The surface that this nanobody covered on a bacterial endoflagellar protein had three parts: the edge of a strand, a helical face mixing isoleucines with basic residues, and a C-terminal tail rich in glutamates. All structures and binding outcomes described here came from computation rather than measurement.

Target sequence: MILLTALNNKVFYLNCDMFEKIEVTPDTVITLSNGKKFVVLETPEEIIKRIIDFRKKYMTSLPEVNYEKE

Starting nanobody: QVQLVQSGGGLVQAGGSLRLSCAASVRISDLVFVGWYRQAPGKQRELVADIINYDGKLYADSGKGRFTISRDNAKNTVYLQMNRLKPEDTAVYYCHALSPGRTVDFAWGQGTQVTVSS

Here is the predicted structure of the unmutated complex.
């Protein structure tokens, strides 16, 4: 769950595990896998950061050997 | 649109091992993150392991110490090595990725069944 802001400035939580795409038209629009759309004030970059921060909060970060196949 | 093609699931006895594969239609280095979800019958999807490009790897407590996520950039492929499997690991496993750009695209694989028998 990440916190987002609707156009009327009310905050709400949205399950980022359901996200399908994020577009700017010209407002930021999040489309869920069930077809529902949400218009938010945050930029795509802010949304991505919040997704990553949420994952880091609830997951164990385990450093691997630096020599991955990359 | 990013395509994710999964392989490697199946039936295995408790204590056994499986490796899941996920081939992407783009370079793994071009993604924001790529990883694995699972969903057991009647439960919500849960994130199991994740590679956040240029950052690190994340693991859920449920598979910590038993599951290893890795990548082969030359093959555009991400792997989930699952060791010491338990019946509670039985689920459909989904590869997923975030592709950046003008449209941010959340891609999902079709799912691979993993069944662990006692």
């Amino acid at each position: 769950m990440i916190l987002l802001t609707a156009l009327n400035n009310k905050v709400f939580y949205l399950n980022c595990d359901m996200f399908e795409k994020i577009e700017v038209t010209p407002d930021t629009v999040i489309t869920l896998s069930n077809g529902k759309k949400f218009v938010v004030l945050e930029t795509p970059e802010e949304i991505i950061k919040r997704i990553i921060d949420f994952r880091k909060k609830y997951m164990t970060s385990l450093p691997e050997v630096n020599y991955e196949k990359e | 649109q990013v395509q994710l093609v999964q392989s490697g699931g199946g039936l295995v006895q408790a204590g056994g091992s499986l490796r899941l594969s996920c081939a992407a239609s783009v370079r793994i280095s071009d993604l924001v993150f790529v990883g694995w979800y699972r969903q057991a019958p009647g439960k919500q999807r849960e994130l199991v392991a994740d590679i956040i490009n240029y950052d690190g790897k994340l693991y859920a407590d449920s598979g910590k110490g038993r599951f290893t996520i890795s990548r082969d950039n030359a093959k555009n492929t991400v792997y989930l090595q699952m060791n010491r499997l338990k019946p509670e690991d039985t689920a459909v496993y989904y590869c997923h990725a975030l592709s950046p750009g003008r449209t941010v695209d959340f891609a999902w694989g079709q799912g691979t069944q993993v069944t662990v028998s006692s």

Residues are numbered sequentially along each chain, without an antibody numbering scheme. Mutations were always in the binder, and each mutant was compared with the parent, the best design up to that point.

The first mutation, V32→L, replaced a CDR1 valine that grazed target I48 and I52. The mutant was predicted to hold the target more loosely than the parent. Leucine rested more fully against I48, so extra contact was no guarantee of improvement; the larger side chain may have fitted poorly.

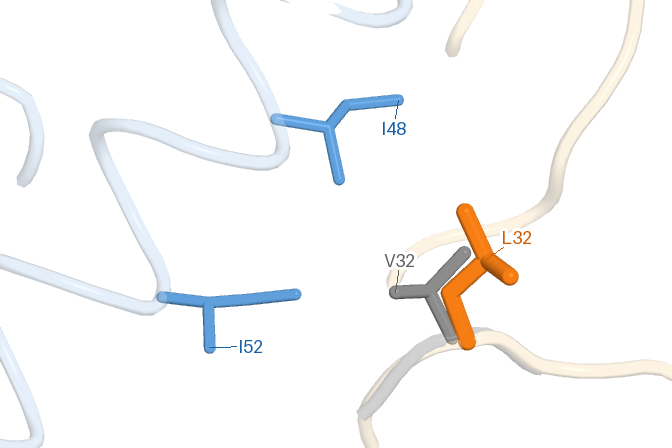
V32→L beside target I48 and I52, with the old side chain gray, the new one orange and target residues blue. Throughout, dashed lines are the polar contacts of just the one model drawn; the text follows the consensus of the predictions, so the two can differ.

D105→P changed a CDR3 aspartate that brushed target E20. In the prediction, it seemed to hurt binding. Proline skimmed target E20 and K21, while binder T103 lost touch with K21. Both flanking residues, binder V104 and F106, made backbone hydrogen bonds to the target strand, and a rigid proline probably suited that extended stretch badly.

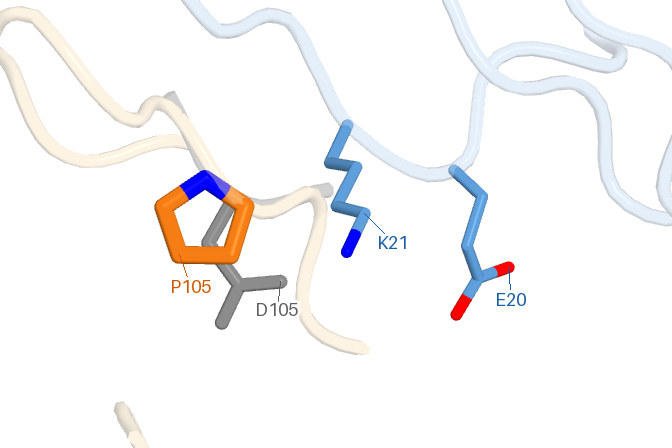
D105→P beside target E20 and K21.

D105→E lengthened the same aspartate near target E20. The modelled complex was tighter, and this mutant became the parent. Glutamate still only brushed E20, although binder N73 gained a hydrogen bond to the backbone of target E68. Glutamate generally tolerates strand geometry better than aspartate, which may have mattered.

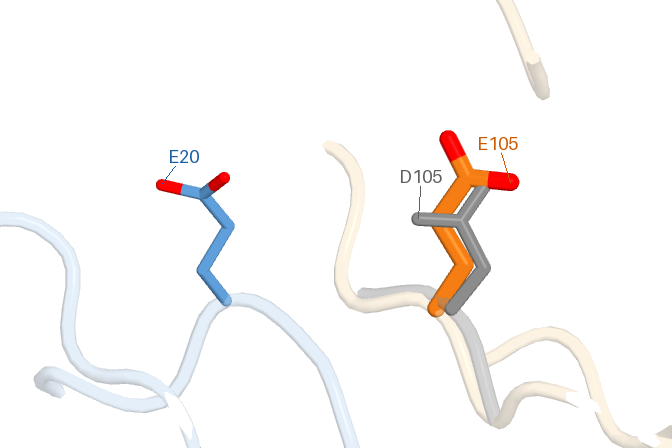
D105→E beside target E20.

F33→Y added a hydroxyl to a CDR1 ring lying against target I51, I52 and R55. Predicted affinity fell sharply. The binder shifted, tyrosine kept only R55, and framework residues Y37 and L47 lost their contacts with target D17 and R55, respectively. In this parent, the hydroxyl was perhaps hard to accommodate beside the isoleucines.

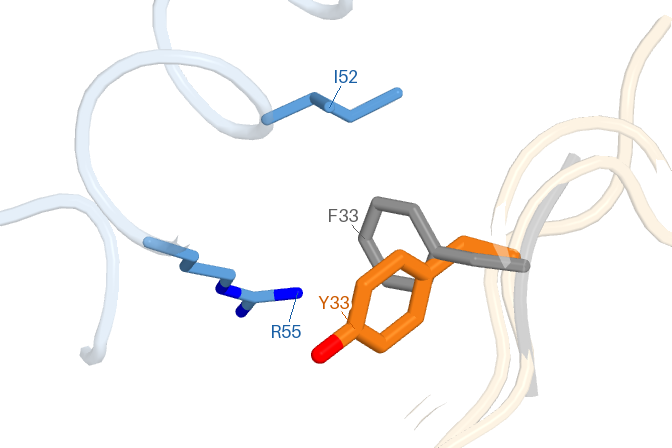
F33→Y near target I52 and R55, with the old binder laid onto the new pose.

I51→L + I52→N altered CDR2, where binder I51 grazed target E64 and binder I52 leaned on the target's own I52. Neither parent nor mutant was the better predicted binder, so the parent stayed. Leucine made no lasting contact and asparagine only a faint one. Binder Y54 and D55 settled against target I52 and K56, possibly offsetting losses that included a backbone bond from binder K57 to target L62.

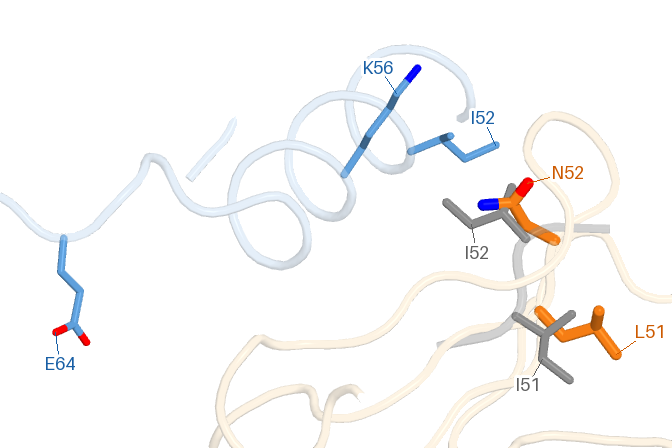
I51→L + I52→N with target I52, K56 and E64.

G56→E gave a side chain to a CDR2 glycine loosely touching target L62, P63 and E64. The mutant was expected to hold on about as tightly as the parent and was not kept. Glutamate formed a salt bridge with target K56, but binder D55 lost its own bridge to that lysine. One ion pair had apparently just replaced another.

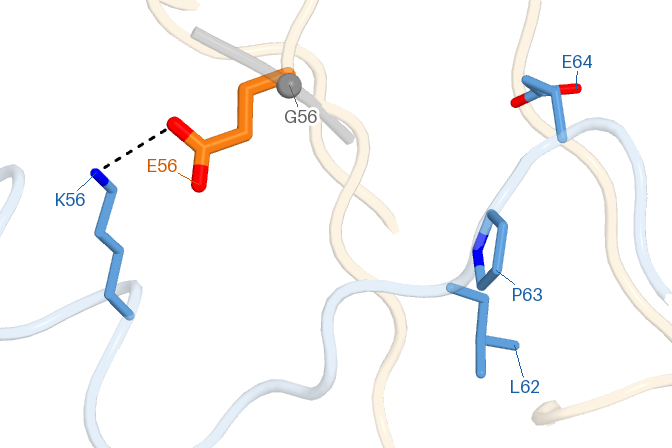
G56→E with target K56, L62, P63 and E64.

D50→W + F106→G replaced two interface residues. Binder D50 had formed a salt bridge with target R55, while F106 had nestled among target F19, E20, K21, I22 and I51, bonding backbone to backbone with E20. The pair seemed to hurt predicted binding severely, and no reliable binding arrangement emerged. Losing either the charge pair or the aromatic ring could have been responsible.

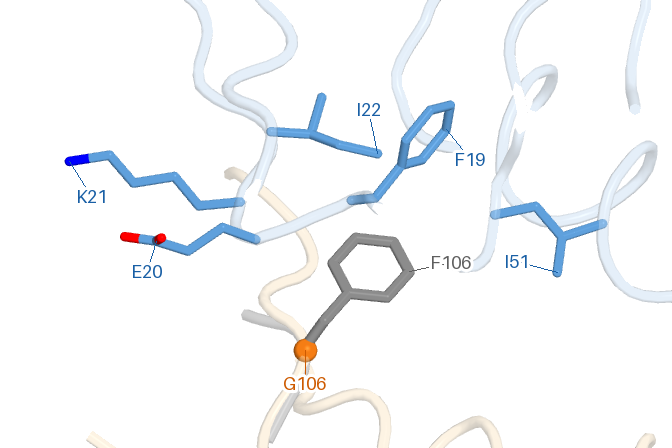
F106→G near target F19, E20, K21, I22 and I51, with the mutant laid onto the earlier design's pose.

S99→Y enlarged a CDR3 serine that had no persistent contact with the target. The complex was computed to be tighter, making this mutant the parent. Tyrosine did not engage the target either, and some contacts disappeared, including a hydrogen bond from binder H96 to target R55. The contacts did not explain the gain.

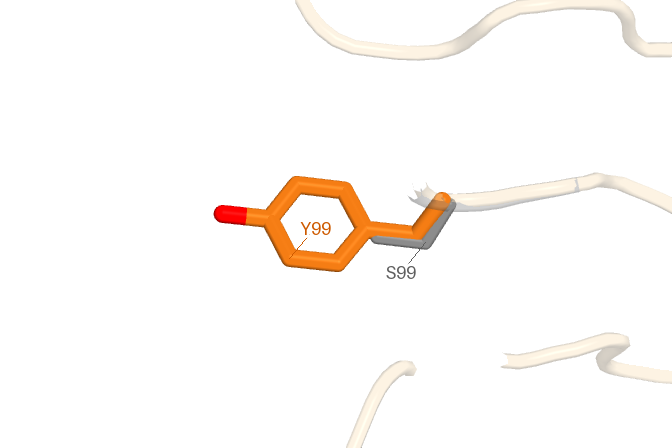
S99→Y, with no target residue close enough to be drawn.

V32→H returned to the valine at the fringe of target I48 and I52. Predicted affinity decreased. Histidine pressed against both isoleucines, yet fared worse, as leucine had. Since one replacement was polar and the other hydrophobic, their greater bulk was the likelier shared problem.

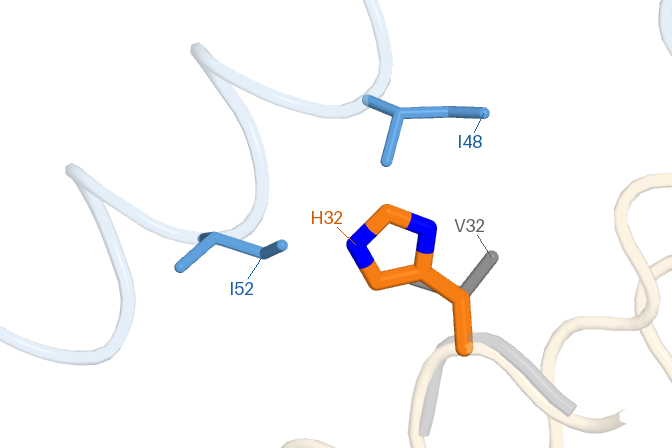
V32→H beside target I48 and I52.

T103→L + E105→Y changed CDR3 where threonine lay against target K21 and E23 and glutamate brushed E20. Of the two designs, the parent was by far the better predicted binder. The new side chains touched the same residues as the old. Hydrophobic groups may have suited this charged strand poorly, but neither mutation could be blamed individually.

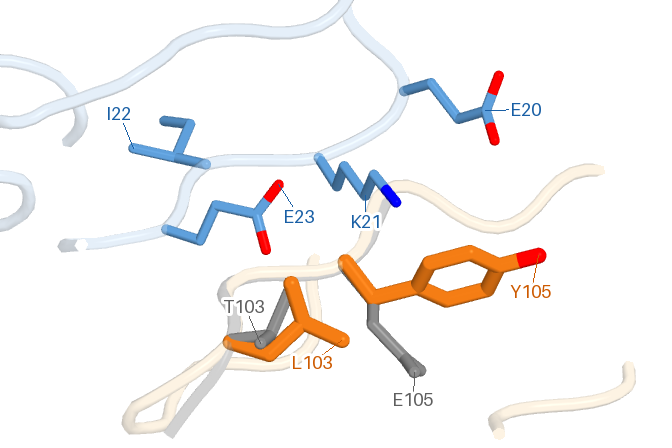
T103→L + E105→Y along target E20, K21, I22 and E23.

F33→Y + G56→E combined two earlier mutations. In the current parent, F33 touched target I51 and R55, and G56 grazed target L62. The mutant was predicted to hold the target more tightly and became the parent. The binder moved: Y33 lay against R55, E56 took over the salt bridge to target K56 from binder D55 and touched target Y67, and binder K57 reached target E70. Neither mutation had helped alone, so they may have cooperated in the new orientation, although the parent had also acquired Y99 since those tests.

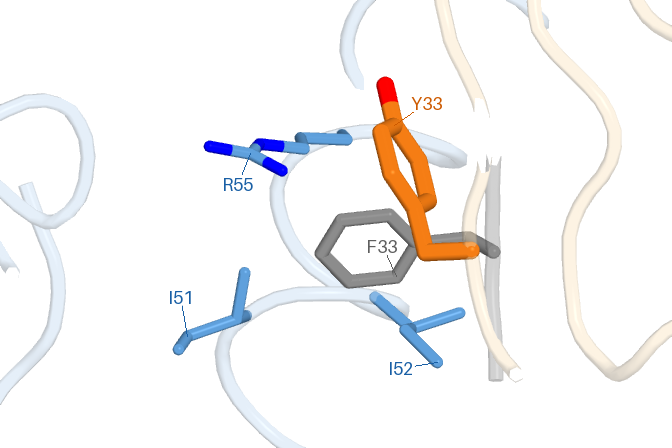
F33→Y near target I51, I52 and R55.

Y33→S removed the ring resting on target R55. This seemed to hurt modelled binding badly. Serine hydrogen-bonded to R55, but the binder shifted, losing contacts from its L47 to target Y58 and from its K57 and R71 to target E70. A small polar group apparently could not replace a broad ring against the arginine.

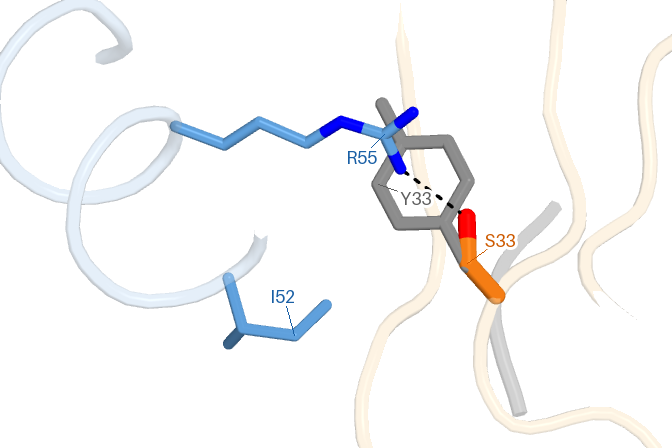
Y33→S near target I52 and R55.

Y33→E + E105→T replaced both the tyrosine on target R55 and the glutamate skimming target E20. The predicted complex was less tight than the parent's. E33 formed a salt bridge with R55 and T105 still skimmed E20, but binder L47 and R71 again lost target Y58 and E70. The new charge pair did not rescue the combination, though either mutation might have caused the decline.

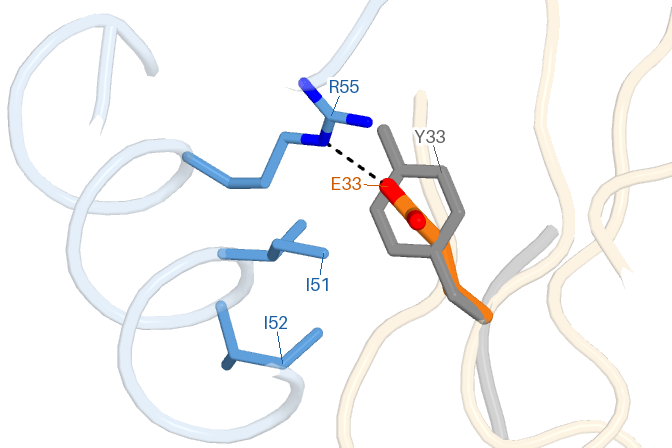
Y33→E near target I51, I52 and R55.

K57→I changed a CDR2 lysine that lay against target E68 and E70 and shared a backbone hydrogen bond with E68. Predicted affinity was maintained, and the parent stayed. Isoleucine made no lasting contact, and binder R71 lost its bridge to E70, while binder I52 gained contact with target R55. These tail contacts were evidently either modest in value or replaceable.

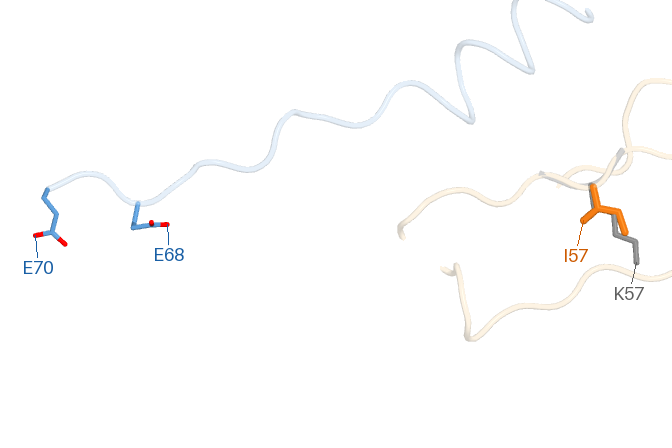
K57→I beside target E68 and E70.

E105→D restored the original aspartate in place of the glutamate brushing target E20. Between parent and mutant, the prediction favored the parent. Aspartate still brushed E20, but the binder moved and its E56 lost the salt bridge to target K56. Glutamate had now beaten aspartate in two backgrounds, suggesting an effect on CDR3 shape rather than direct contact.

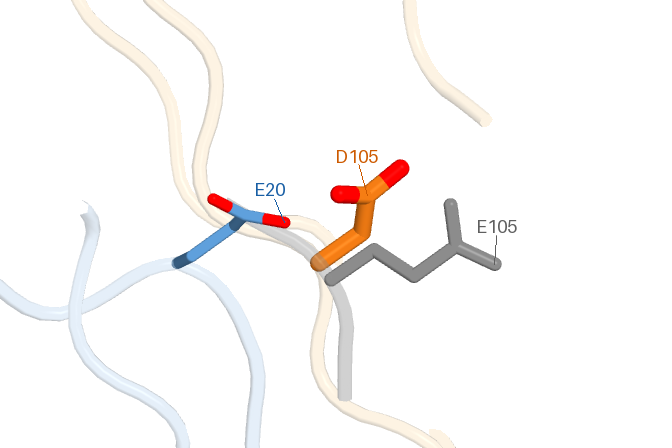
E105→D beside target E20.

V32→A + F106→Y shrank the valine grazing target I48 and I52 and added a hydroxyl to the ring seated among target F19 through I22 and I51. The mutant was predicted to hold on far more loosely, and could not be placed on the target with confidence. A hydroxyl in that partly hydrophobic site was a plausible cause, but the alanine could not be excluded.

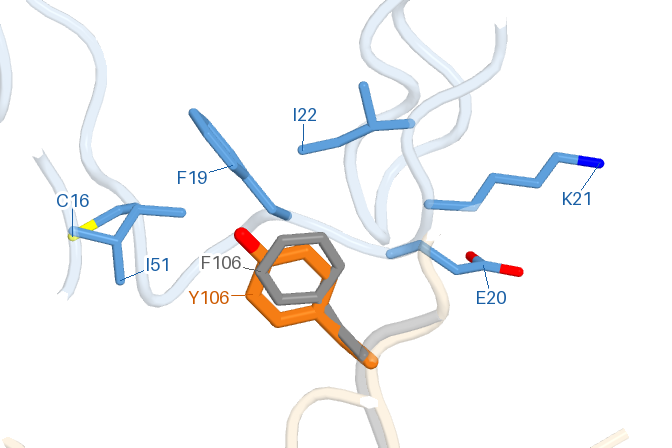
F106→Y with target C16, F19, E20, K21, I22 and I51.

The best design overall carried F33→Y + G56→E + S99→Y + D105→E. It was predicted to bind far better than the starting nanobody, with a confidently modelled interface.

Final nanobody: QVQLVQSGGGLVQAGGSLRLSCAASVRISDLVYVGWYRQAPGKQRELVADIINYDEKLYADSGKGRFTISRDNAKNTVYLQMNRLKPEDTAVYYCHALYPGRTVEFAWGQGTQVTVSS

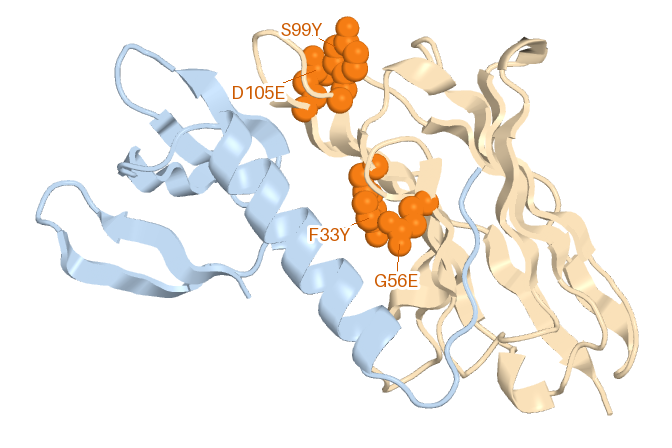
The whole final complex, with the target pale blue, the binder pale orange and side chains that differ from the start as orange spheres.

Taken together, the predictions favored a binder whose CDR3 ran along the target strand, with V104 and F106 making backbone hydrogen bonds to target I22 and E20 and hydrophobic contacts with target I48 and I51, respectively. Phenylalanine was the safest choice at binder position 106, although it was never mutated alone. On the helical face, they favored an aromatic ring at binder position 33 against target R55, with tyrosine preferred only in a design that also had glutamate at 56 to pair with target K56. Glutamate at binder position 105 and tyrosine at 99 helped despite little or no direct contact, while positions 51, 52 and 57 tolerated the changes tried.

The predictions argued against bulkier residues at binder position 32, serine at 33, proline or aspartate at 105, and hydrophobic replacements at 103 and 105 together. A new salt bridge or hydrogen bond was not enough when the rest of the interface paid for it.